Design review: a 68-residue minibinder against an XRE-family HTH regulator

The target is a transcriptional regulator with an XRE-family HTH domain, from Nocardioidaceae; the sequence used may be one domain of it.

Target sequence: MSRTDNAKTLAKAMGVRLRRRRKELGLSLSEVGRRSDVSPSYLTAVEAGTSTASLQVLARIAHALELTLGDFIAEQTVASVKAGRLDPKPGTHLVSSDTLQLKVAFANAEPDETGTCPLDVAGSSVVIVVRSGHLTVDVDDQTWQLEEGDSLHAQQPRQIRWRSGSSPSAFIWASAPPSIG

Starting binder sequence: SPKDEVPAVDITKMYAEVKNANLKDSARILAKRMNEKGYRPKQKEIATEFLAKQLGMPELKEEVEKNQ

Predicted structure:
């Protein structure tokens, strides 16, 4: 994950937005500094994205620029896109971000391997898709045989257990809470 | 105290990660991020209180504490 790169990008975007607002109000760095009790040199660094303000300092700057701190923070959040690739290594690998309500995982199982659902099933709907191989799945005491290309959707299962066939199996898990929001 | 300050970029990133999550997922993610960043107890308090208001989740502090 490129978290360091994301922080630099965010700091620069925040600085650009603060400078734009200052210019909109016709204020000098000295005037904003006076209003916010922050040195003009520090403000220059914040606007350039080379220094990041603390939440507390940003609150003072936002106030000086007639911005609401909460709204400023919210407008910095943008849609993100993250491309990925299925991991061919054995085991289970999260595909989705761990911050989403929709969880997606990819599993590579050895022959005759057994396991349970790698996602939280409590109060959720769960989908299993078999990419390759053969999978026997027990959902709440009912048994299903899934071949390559088959899928199984379980609404609010209490327990899921699986077992791969005599050859390696690859399958995808997806889960999400009920759509009632 | 400067040691208790919370970087604004941290708050913005945490808000972005949890703004569409439910209470339990928000609390779990926030606890994880603050621990990764090595936040001092006061920093955790400041960040959590701000995010609780921002997200409209008054229960967030108690829920985060369950994940500590």
């Amino acid at each position: 994950m490129s978290r360091t790169d994301n922080a630099k990008t965010l700091a620069k975007a925040m600085g650009v937005r603060l400078r734009r607002r200052r210019k909109e109000l016709g204020l000098s760095l000295s005037e904003v500094g006076r209003r916010s009790d922050v040195s003009p040199s520090y403000l220059t660094a914040v606007e350039a994205g080379t220094s990041t303000a603390s939440l507390q300092v940003l609150a003072r700057i936002a106030h000086a620029l007639e911005l609401t701190l909460g709204d400023f923070i919210a407008e910095q959040t943008v849609a993100s896109v993250k491309a990925g690739r299925l991991d061919p290594k054995p085991g289970t690998h999260l595909v989705s971000s761990d911050t989403l309500q929709l969880k997606v995982a990819f599993a590579n199982a050895e022959p005759d391997e057994t396991g349970t659902c790698p996602l939280d099933v409590a109060g959720s709907s769960v989908v299993i898709v078999v990419r390759s191989g053969h999978l026997t799945v027990d959902v709440d005491d009912q048994t299903w045989q899934l071949e390559e290309g088959d899928s199984l959707h379980a609404q609010q299962p209490r327990q899921i257990r699986w077992r791969s066939g005599s050859s390696p199996s690859a399958f995808i898990w997806a889960s999400a809470p009920p759509s009632i929001g | 105290s400067p040691k208790d300050e919370v970087p604004a970029v941290d708050i913005t990133k945490m808000y972005a990660e949890v703004k569409n999550a439910n209470l339990k997922d928000s609390a779990r993610i926030l606890a994880k991020r603050m621990n990764e960043k090595g936040y001092r107890p006061k920093q955790k308090e400041i960040a959590t209180e701000f995010l609780a208001k921002q997200l409209g989740m008054p229960e967030l502090k108690e829920e985060v504490e369950k994940n500590q």

Every structure and every outcome below was computed by a model that scores the interface; nothing here was measured in a laboratory.

Trial 1. The first change was p.Asp25Glu/p.Ile29Gln, on the binder's second helix. Neither Asp25 nor Ile29 had a steady contact with the target in the starting design. Predicted binding was essentially unchanged, so the starting design remained the working design. Glu25 and Gln29 made no steady contact either. The likely reason is simply that both positions sat at the margin of the interface, where a new side chain had little to gain or lose.

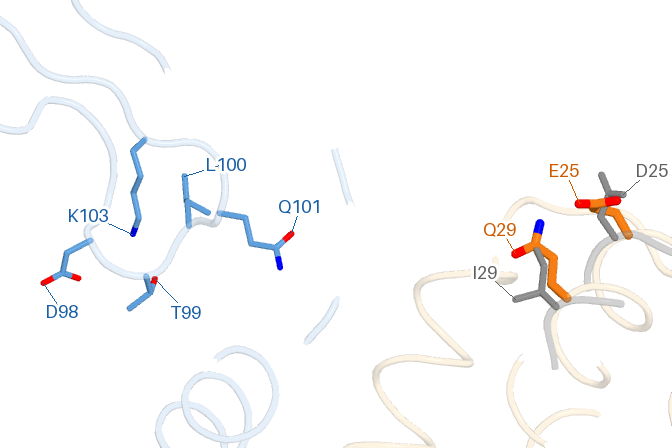
Close-up of p.Asp25Glu/p.Ile29Gln, with the old side chains in gray, the new ones in orange and target residues including Asp98, Thr99 and Gln101 in blue. Each close-up shows one of several predicted models, with close polar atoms joined by dashes; the text counts only contacts that most of the models share.

Trial 2. The next change was p.Gln54Leu, on the binder's third helix. The side chain of Gln54 hydrogen-bonded to the backbone of the target's Gly70 and lay against that residue. The variant was predicted to bind more tightly, a plain gain, and p.Gln54Leu was carried into the working design. Leu54 kept its contact with Gly70 and added one with the target's Ile73. Elsewhere the binder's Lys19 lost its hydrogen bond to Thr77, and Ala16 now rested on Val78 instead of Thr77. The gain probably reflects a nonpolar side chain suiting a nonpolar neighbor, Ile73, better than a polar one did.

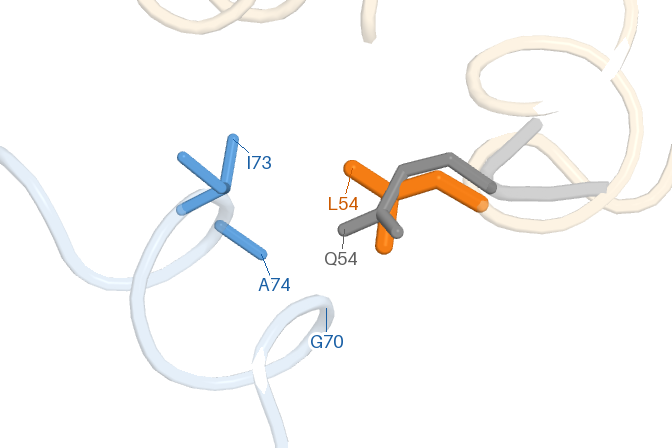
Close-up of p.Gln54Leu beside target residues Gly70, Ile73 and Ala74.

Trial 3. This trial combined p.Ala16Tyr/p.Leu54Asn. In the working design, Ala16 on the first helix rested on the target's Val78, while Leu54 covered Gly70 and Ile73. The result was a large predicted loss, and the working design stood. The side chain of Tyr16 hydrogen-bonded to the backbone of the target's Ala74 and Gln76, but Asn54 kept only a slight contact with Gly70 and none with Ile73. Losing the nonpolar contact at 54 may have outweighed the new hydrogen bonds, though the pair cannot be separated.

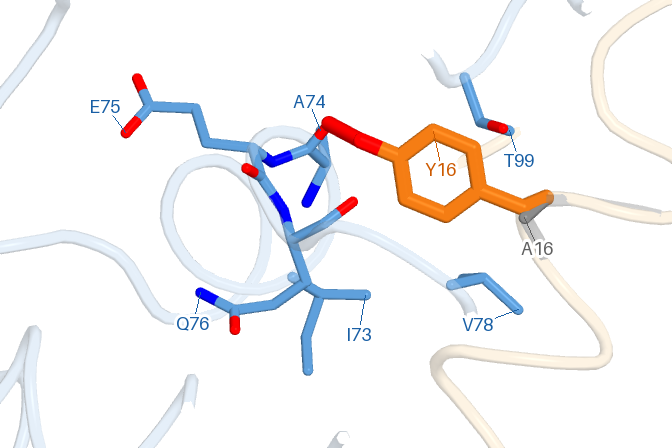
Close-up of p.Ala16Tyr, with the old binder laid onto the new pose, near target residues Ala74, Gln76 and Val78.

Trial 4. Here the change was p.Tyr15Met/p.Ile46Phe. Tyr15, on the first helix, lay against the target's Ala74; Ile46, on the third, only grazed Leu55 and Gln56. The variant was predicted to bind far more weakly, and the working design was kept. Phe46 did gain a firm contact with Leu55, but Met15 had no steady contact at all, and the binder's Ala16 let go of Val78. One plausible reading is that the larger ring at 46 did not make up for the aromatic side chain lost at 15.

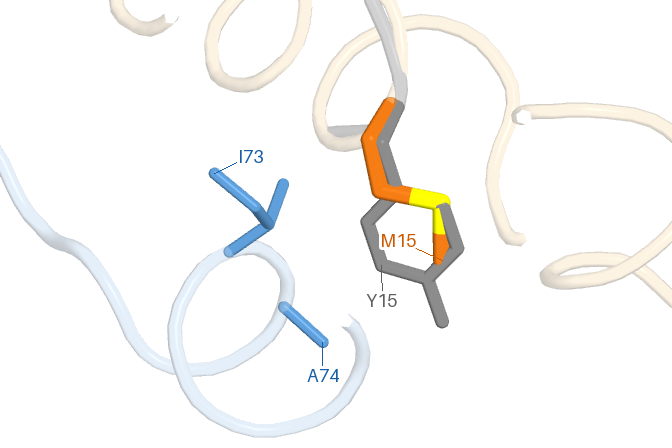
Close-up of p.Tyr15Met, with the old binder laid onto the new pose, near target residues Ile73 and Ala74.

Trial 5. The same change at 15 returned with a different partner, as p.Tyr15Met/p.Glu17Asp. Tyr15 still rested on the target's Ala74, and Glu17, one helical turn from residue 13, touched Thr99 only lightly. This too was a large predicted loss, and nothing was carried forward. The model could not place the variant reliably, so there are no new contacts to interpret. Losing the tyrosine ring is a reasonable suspect, since Glu17 had contributed little contact, but the two changes were made together.

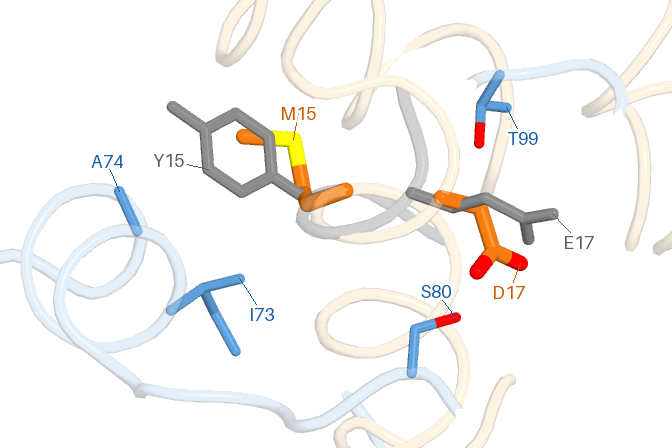
Close-up of p.Tyr15Met/p.Glu17Asp, laid onto the earlier design's pose, near target residues Ala74 and Thr99.

Trial 6. A single change followed, p.Ala8Glu, at the start of the first helix. Ala8 shared a backbone-to-backbone hydrogen bond with the target's Ala53, and its small side chain sat against Leu58. Predicted binding fell sharply, and alanine stayed. With no dependable placement for the variant, its contacts cannot be read. The probable difficulty is that glutamate is both larger than alanine and charged, at a spot facing a nonpolar leucine.

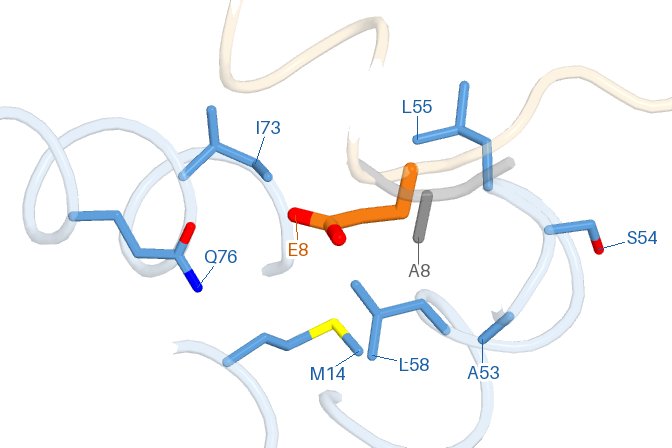
Close-up of p.Ala8Glu near target residues Met14, Ala53 and Leu58.

Trial 7. Position 8 was changed again, now in p.Ala8Ser/p.Ala16Arg. Ala8 had the contacts just described, and Ala16 rested on the target's Val78. The variant was predicted to bind more weakly, a plain loss, so the working design did not move. Ser8 kept the backbone hydrogen bond and the contact with Leu58, and its side chain added a hydrogen bond to the backbone of Ala53. Arg16 formed a salt bridge with the target's Glu75 but gave up Val78, and the binder's Thr12 lost Gln76. The added polar contacts perhaps failed to repay the nonpolar one lost, though which change did the harm is unknown.

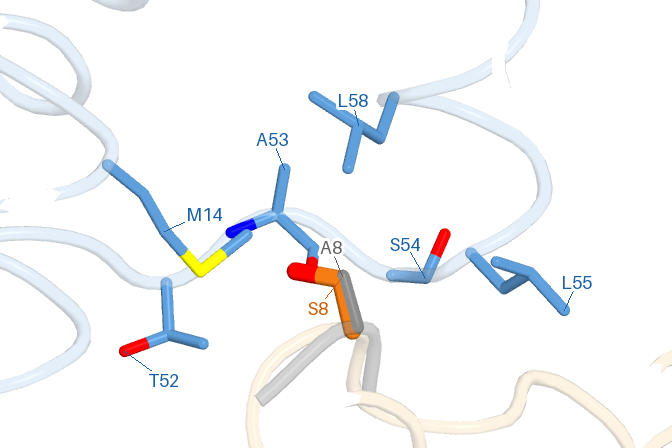
Close-up of p.Ala8Ser near target residues Ala53, Ser54 and Leu58.

Trial 8. The change was p.Lys13Phe/p.Glu17Asp, both on the first helix. Lys13 lay against the target's Leu10, and Glu17 just reached Thr99. A plain predicted gain followed, and both changes entered the working design. Phe13 spread over the target's Asn6, Ala7, Leu10 and Val78, while Asp17 still met Thr99 only lightly. The wider nonpolar contact at 13 is the likelier source of the gain, although the pair was never split.

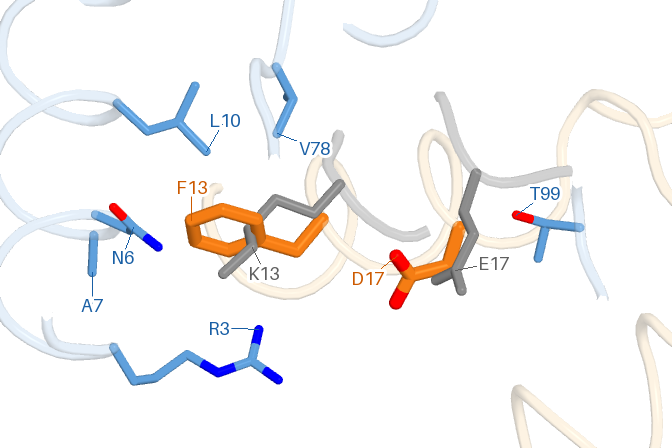
Close-up of p.Lys13Phe/p.Glu17Asp near target residues Asn6, Ala7, Leu10 and Val78.

Trial 9. Position 29 came up again, this time alone, as p.Ile29Asn. In the working design Ile29 made only faint contact with the target's Asp98 and Thr99. The prediction hardly moved, and Ile29 was retained. Asn29 had no steady contact. As in the first trial, a side chain with so little contact probably had little influence on the result.

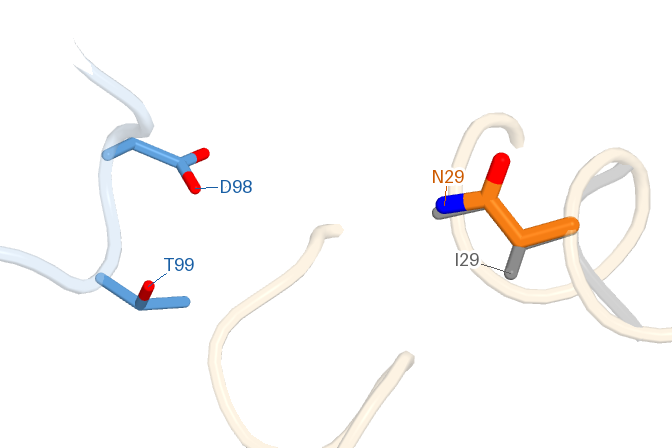
Close-up of p.Ile29Asn near target residues Asp98 and Thr99.

Trial 10. Two neighbors on the first helix were changed together, p.Ile11Tyr/p.Thr12Met. Ile11 rested on the target's Leu55, and Thr12 on Leu10 and Gln76. The outcome was a large predicted loss, and both original residues stayed. The model gave no trustworthy placement for the variant, so its contacts say nothing. Both new side chains are larger than the old ones, and crowding is a possible cause, but which one mattered is open.

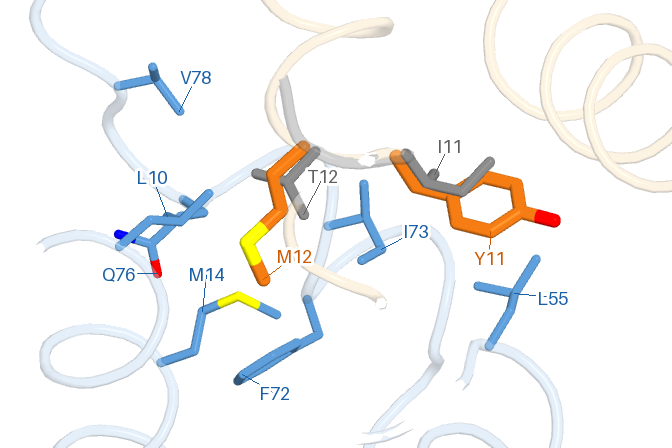
Close-up of p.Ile11Tyr/p.Thr12Met, laid onto the earlier design's pose, near target residues Leu10, Leu55 and Gln76.

Trial 11. Next came p.Thr12Val/p.Phe13Leu. Thr12 touched the target's Leu10 and Gln76; Phe13 covered Asn6, Ala7, Leu10 and Val78. The variant was predicted to bind more tightly, again a plain gain, and both changes were carried forward. Val12 kept its two contacts and added Met14 and Ile73. Leu13 held Ala7, Leu10 and Val78 but left Asn6. Exchanging threonine's hydroxyl for a methyl group likely suits these mostly nonpolar neighbors, though the share owed to Leu13 is unresolved.

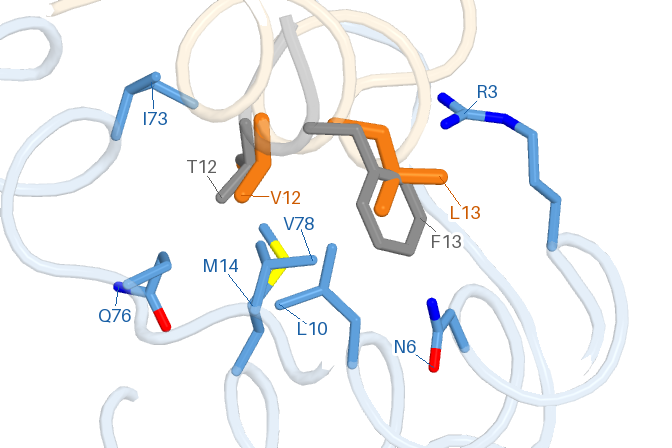
Close-up of p.Thr12Val/p.Phe13Leu near target residues Leu10, Met14, Ile73 and Val78.

Trial 12. The change was p.Pro7Arg/p.Ala8Val, where the loop meets the first helix. Pro7 brushed the target's Ala53, Ser54 and Leu55, and Ala8 still held its backbone hydrogen bond with Ala53 and its contact with Leu58. A plain predicted loss resulted, and the working design was unchanged. Yet Val8 kept that hydrogen bond and touched Met14, Leu55, Leu58 and Ile73, while Arg7 stayed only loosely in contact. The contacts do not explain the loss.

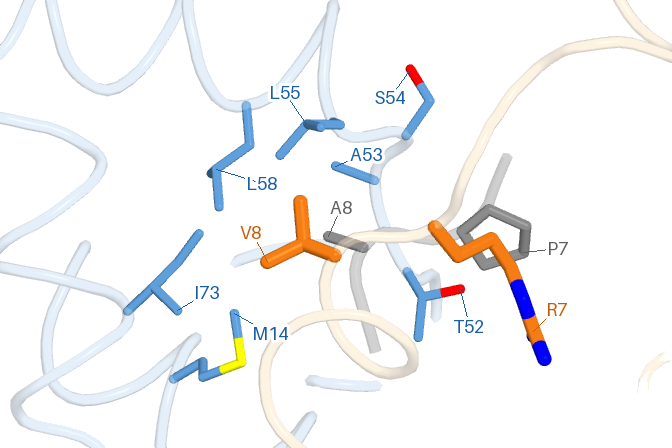
Close-up of p.Pro7Arg/p.Ala8Val near target residues Met14, Ala53, Leu55 and Leu58.

Trial 13. This trial tested p.Leu13Ala/p.Tyr15Lys. Leu13 lay against the target's Ala7, Leu10 and Val78, and Tyr15 against Ala74. The variant was predicted to bind far more weakly, and it was set aside. Ala13 retained just a trace of contact with Leu10, and Lys15 only grazed Ile73 and Ala74. The binder's Asp17 also lost a salt bridge with the target's Arg3. Shrinking one nonpolar side chain and replacing an aromatic one with a charged one probably both cost contact, in proportions that cannot be assigned.

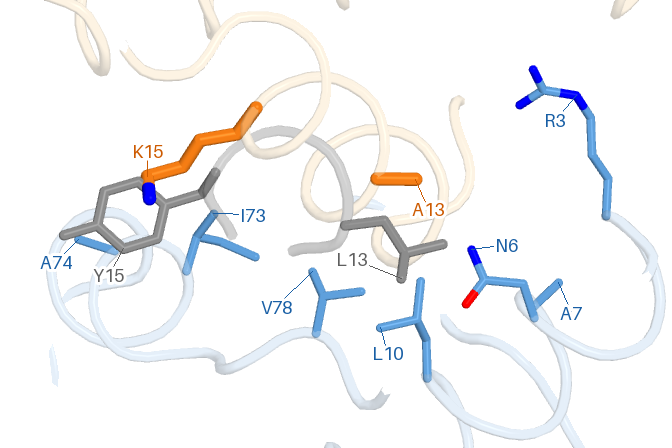
Close-up of p.Leu13Ala/p.Tyr15Lys near target residues Ala7, Leu10, Ala74 and Val78.

Trial 14. Both positions changed in trial 11 were changed again, as p.Val12Ile/p.Leu13Phe. Val12 touched the target's Leu10, Met14, Ile73 and Gln76; Leu13 touched Ala7, Leu10 and Val78. Predicted binding weakened plainly, and valine and leucine were kept. Ile12 held the same four residues, and Phe13 reached Arg3 and Asn6 as well as its predecessor's contacts. Glu5 of the binder also gained a hydrogen bond to Ser54, while Val9 lost Ala11. On contacts alone this should not look worse, so the cause is unclear.

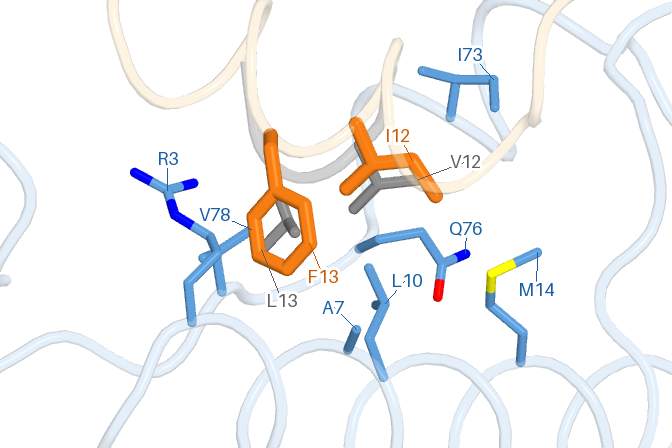
Close-up of p.Val12Ile/p.Leu13Phe near target residues Arg3, Leu10, Met14 and Val78.

Trial 15. The single change p.Ala8Glu was tried again, now on the updated working design. Ala8 had the same two contacts as before, with the target's Ala53 and Leu58. Once more the predicted loss was large, and alanine stayed. This time the variant could be placed: Glu8 kept the backbone hydrogen bond and lay against Met14, Ala53 and Leu58. A charged side chain among nonpolar ones, with no opposite charge recorded nearby, is the probable problem.

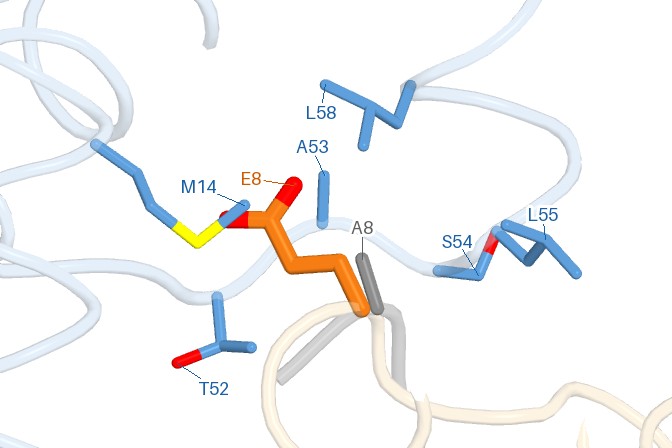
Close-up of p.Ala8Glu on the updated design, near target residues Met14, Ala53 and Leu58.

Trial 16. The change was p.Ala8Glu/p.Phe50Tyr. Ala8 was as before, and Phe50, on the third helix, rested on the target's Leu55, Leu69 and Ile73. Predicted binding dropped heavily, and the working design held. The model again settled on no reliable placement. Since p.Ala8Glu alone had already brought a large predicted loss, it may account for this one, and the trial says little about tyrosine at 50.

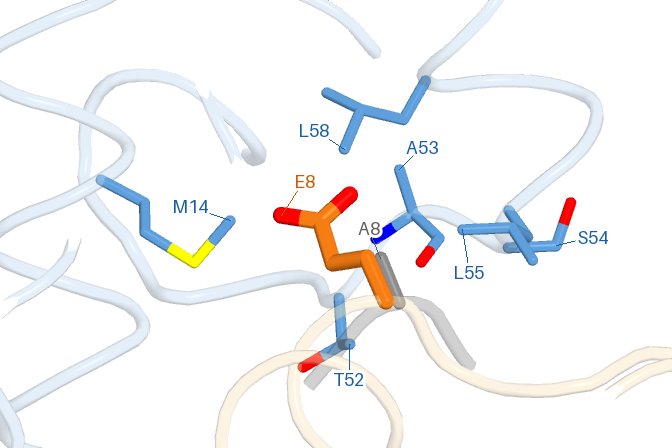
Close-up of p.Ala8Glu, from the pair with p.Phe50Tyr, near target residues Ala53, Leu55 and Leu58.

Trial 17. Two larger aromatic residues were introduced, p.Val12Phe/p.Phe50Trp. Val12 touched the target's Leu10, Met14, Ile73 and Gln76, and Phe50 touched Leu55, Leu69 and Ile73. This was a large predicted loss, and neither change was kept. The binder shifted on the target. Phe12 gained Phe72 but lost Gln76; Trp50 gained Ala59 but lost Ile73; and the binder's Leu13 and Ala16 both came away from Val78. The added bulk may have forced the shift, but from which position is not known.

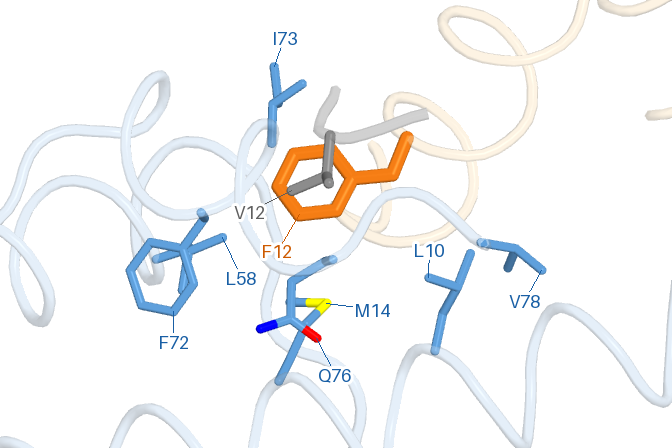
Close-up of p.Val12Phe near target residues Leu10, Met14, Phe72 and Ile73.

Trial 18. The change was p.Val12Ile/p.Ala16Met. Val12 had its four contacts, and Ala16 rested on the target's Val78. The variant was predicted to bind far more weakly, and the working design was left alone. Ile12 again held all four residues, but Met16 only skimmed Leu10 and Thr77, and the binder's Leu13 lost Val78. A longer side chain at 16 may have disturbed the packing around it, though isoleucine's part was not isolated.

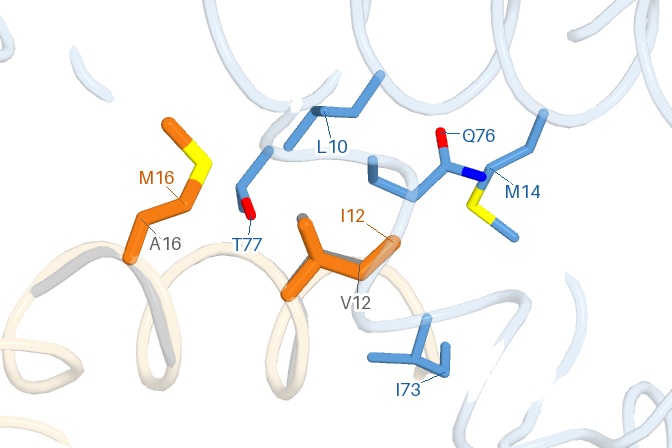
Close-up of p.Val12Ile/p.Ala16Met, with the old binder laid onto the new pose, near target residues Leu10, Met14, Ile73 and Thr77.

The best design overall was therefore the one reached in trial 11. It carries p.Thr12Val/p.Lys13Leu/p.Glu17Asp/p.Gln54Leu relative to the start, and a large predicted gain over it.

Final binder sequence: SPKDEVPAVDIVLMYADVKNANLKDSARILAKRMNEKGYRPKQKEIATEFLAKLLGMPELKEEVEKNQ

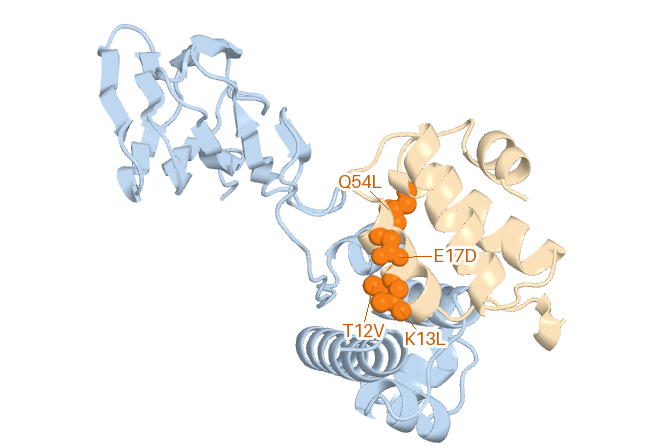
The whole final complex, with the target in pale blue, the binder in pale orange and the side chains that differ from the start as orange spheres.

What the predictions favor is a mostly nonpolar face on the binder's first and third helices, set against the target's Leu10, Met14, Leu55, Leu58, Ile73 and Val78. The clearest lessons come from single changes: leucine rather than glutamine at 54, and no glutamate at 8. Small alanine is the best residue seen at 8; serine and valine there appeared only in losing pairs.

At 12 and 13, the favored pair is valine with leucine. Larger residues at 12 and either alanine or a return to phenylalanine at 13 came with losses, always alongside another change. Tyrosine at 15 and alanine at 16 are also worth keeping, because every replacement tried there sat in a losing pair. Phenylalanine at 50 is the safe choice, though its alternatives were never tested alone. Aspartate at 17 can pair with the target's Arg3, but its own value is unproven.

Position 29 tolerated polar residues and offers little leverage. Arg33 of the binder lies near the target's Arg3, a like-charge pairing that no trial examined. Above all, the predictions caution against judging a change by its contacts alone: several variants gained contacts and were still predicted to bind more weakly.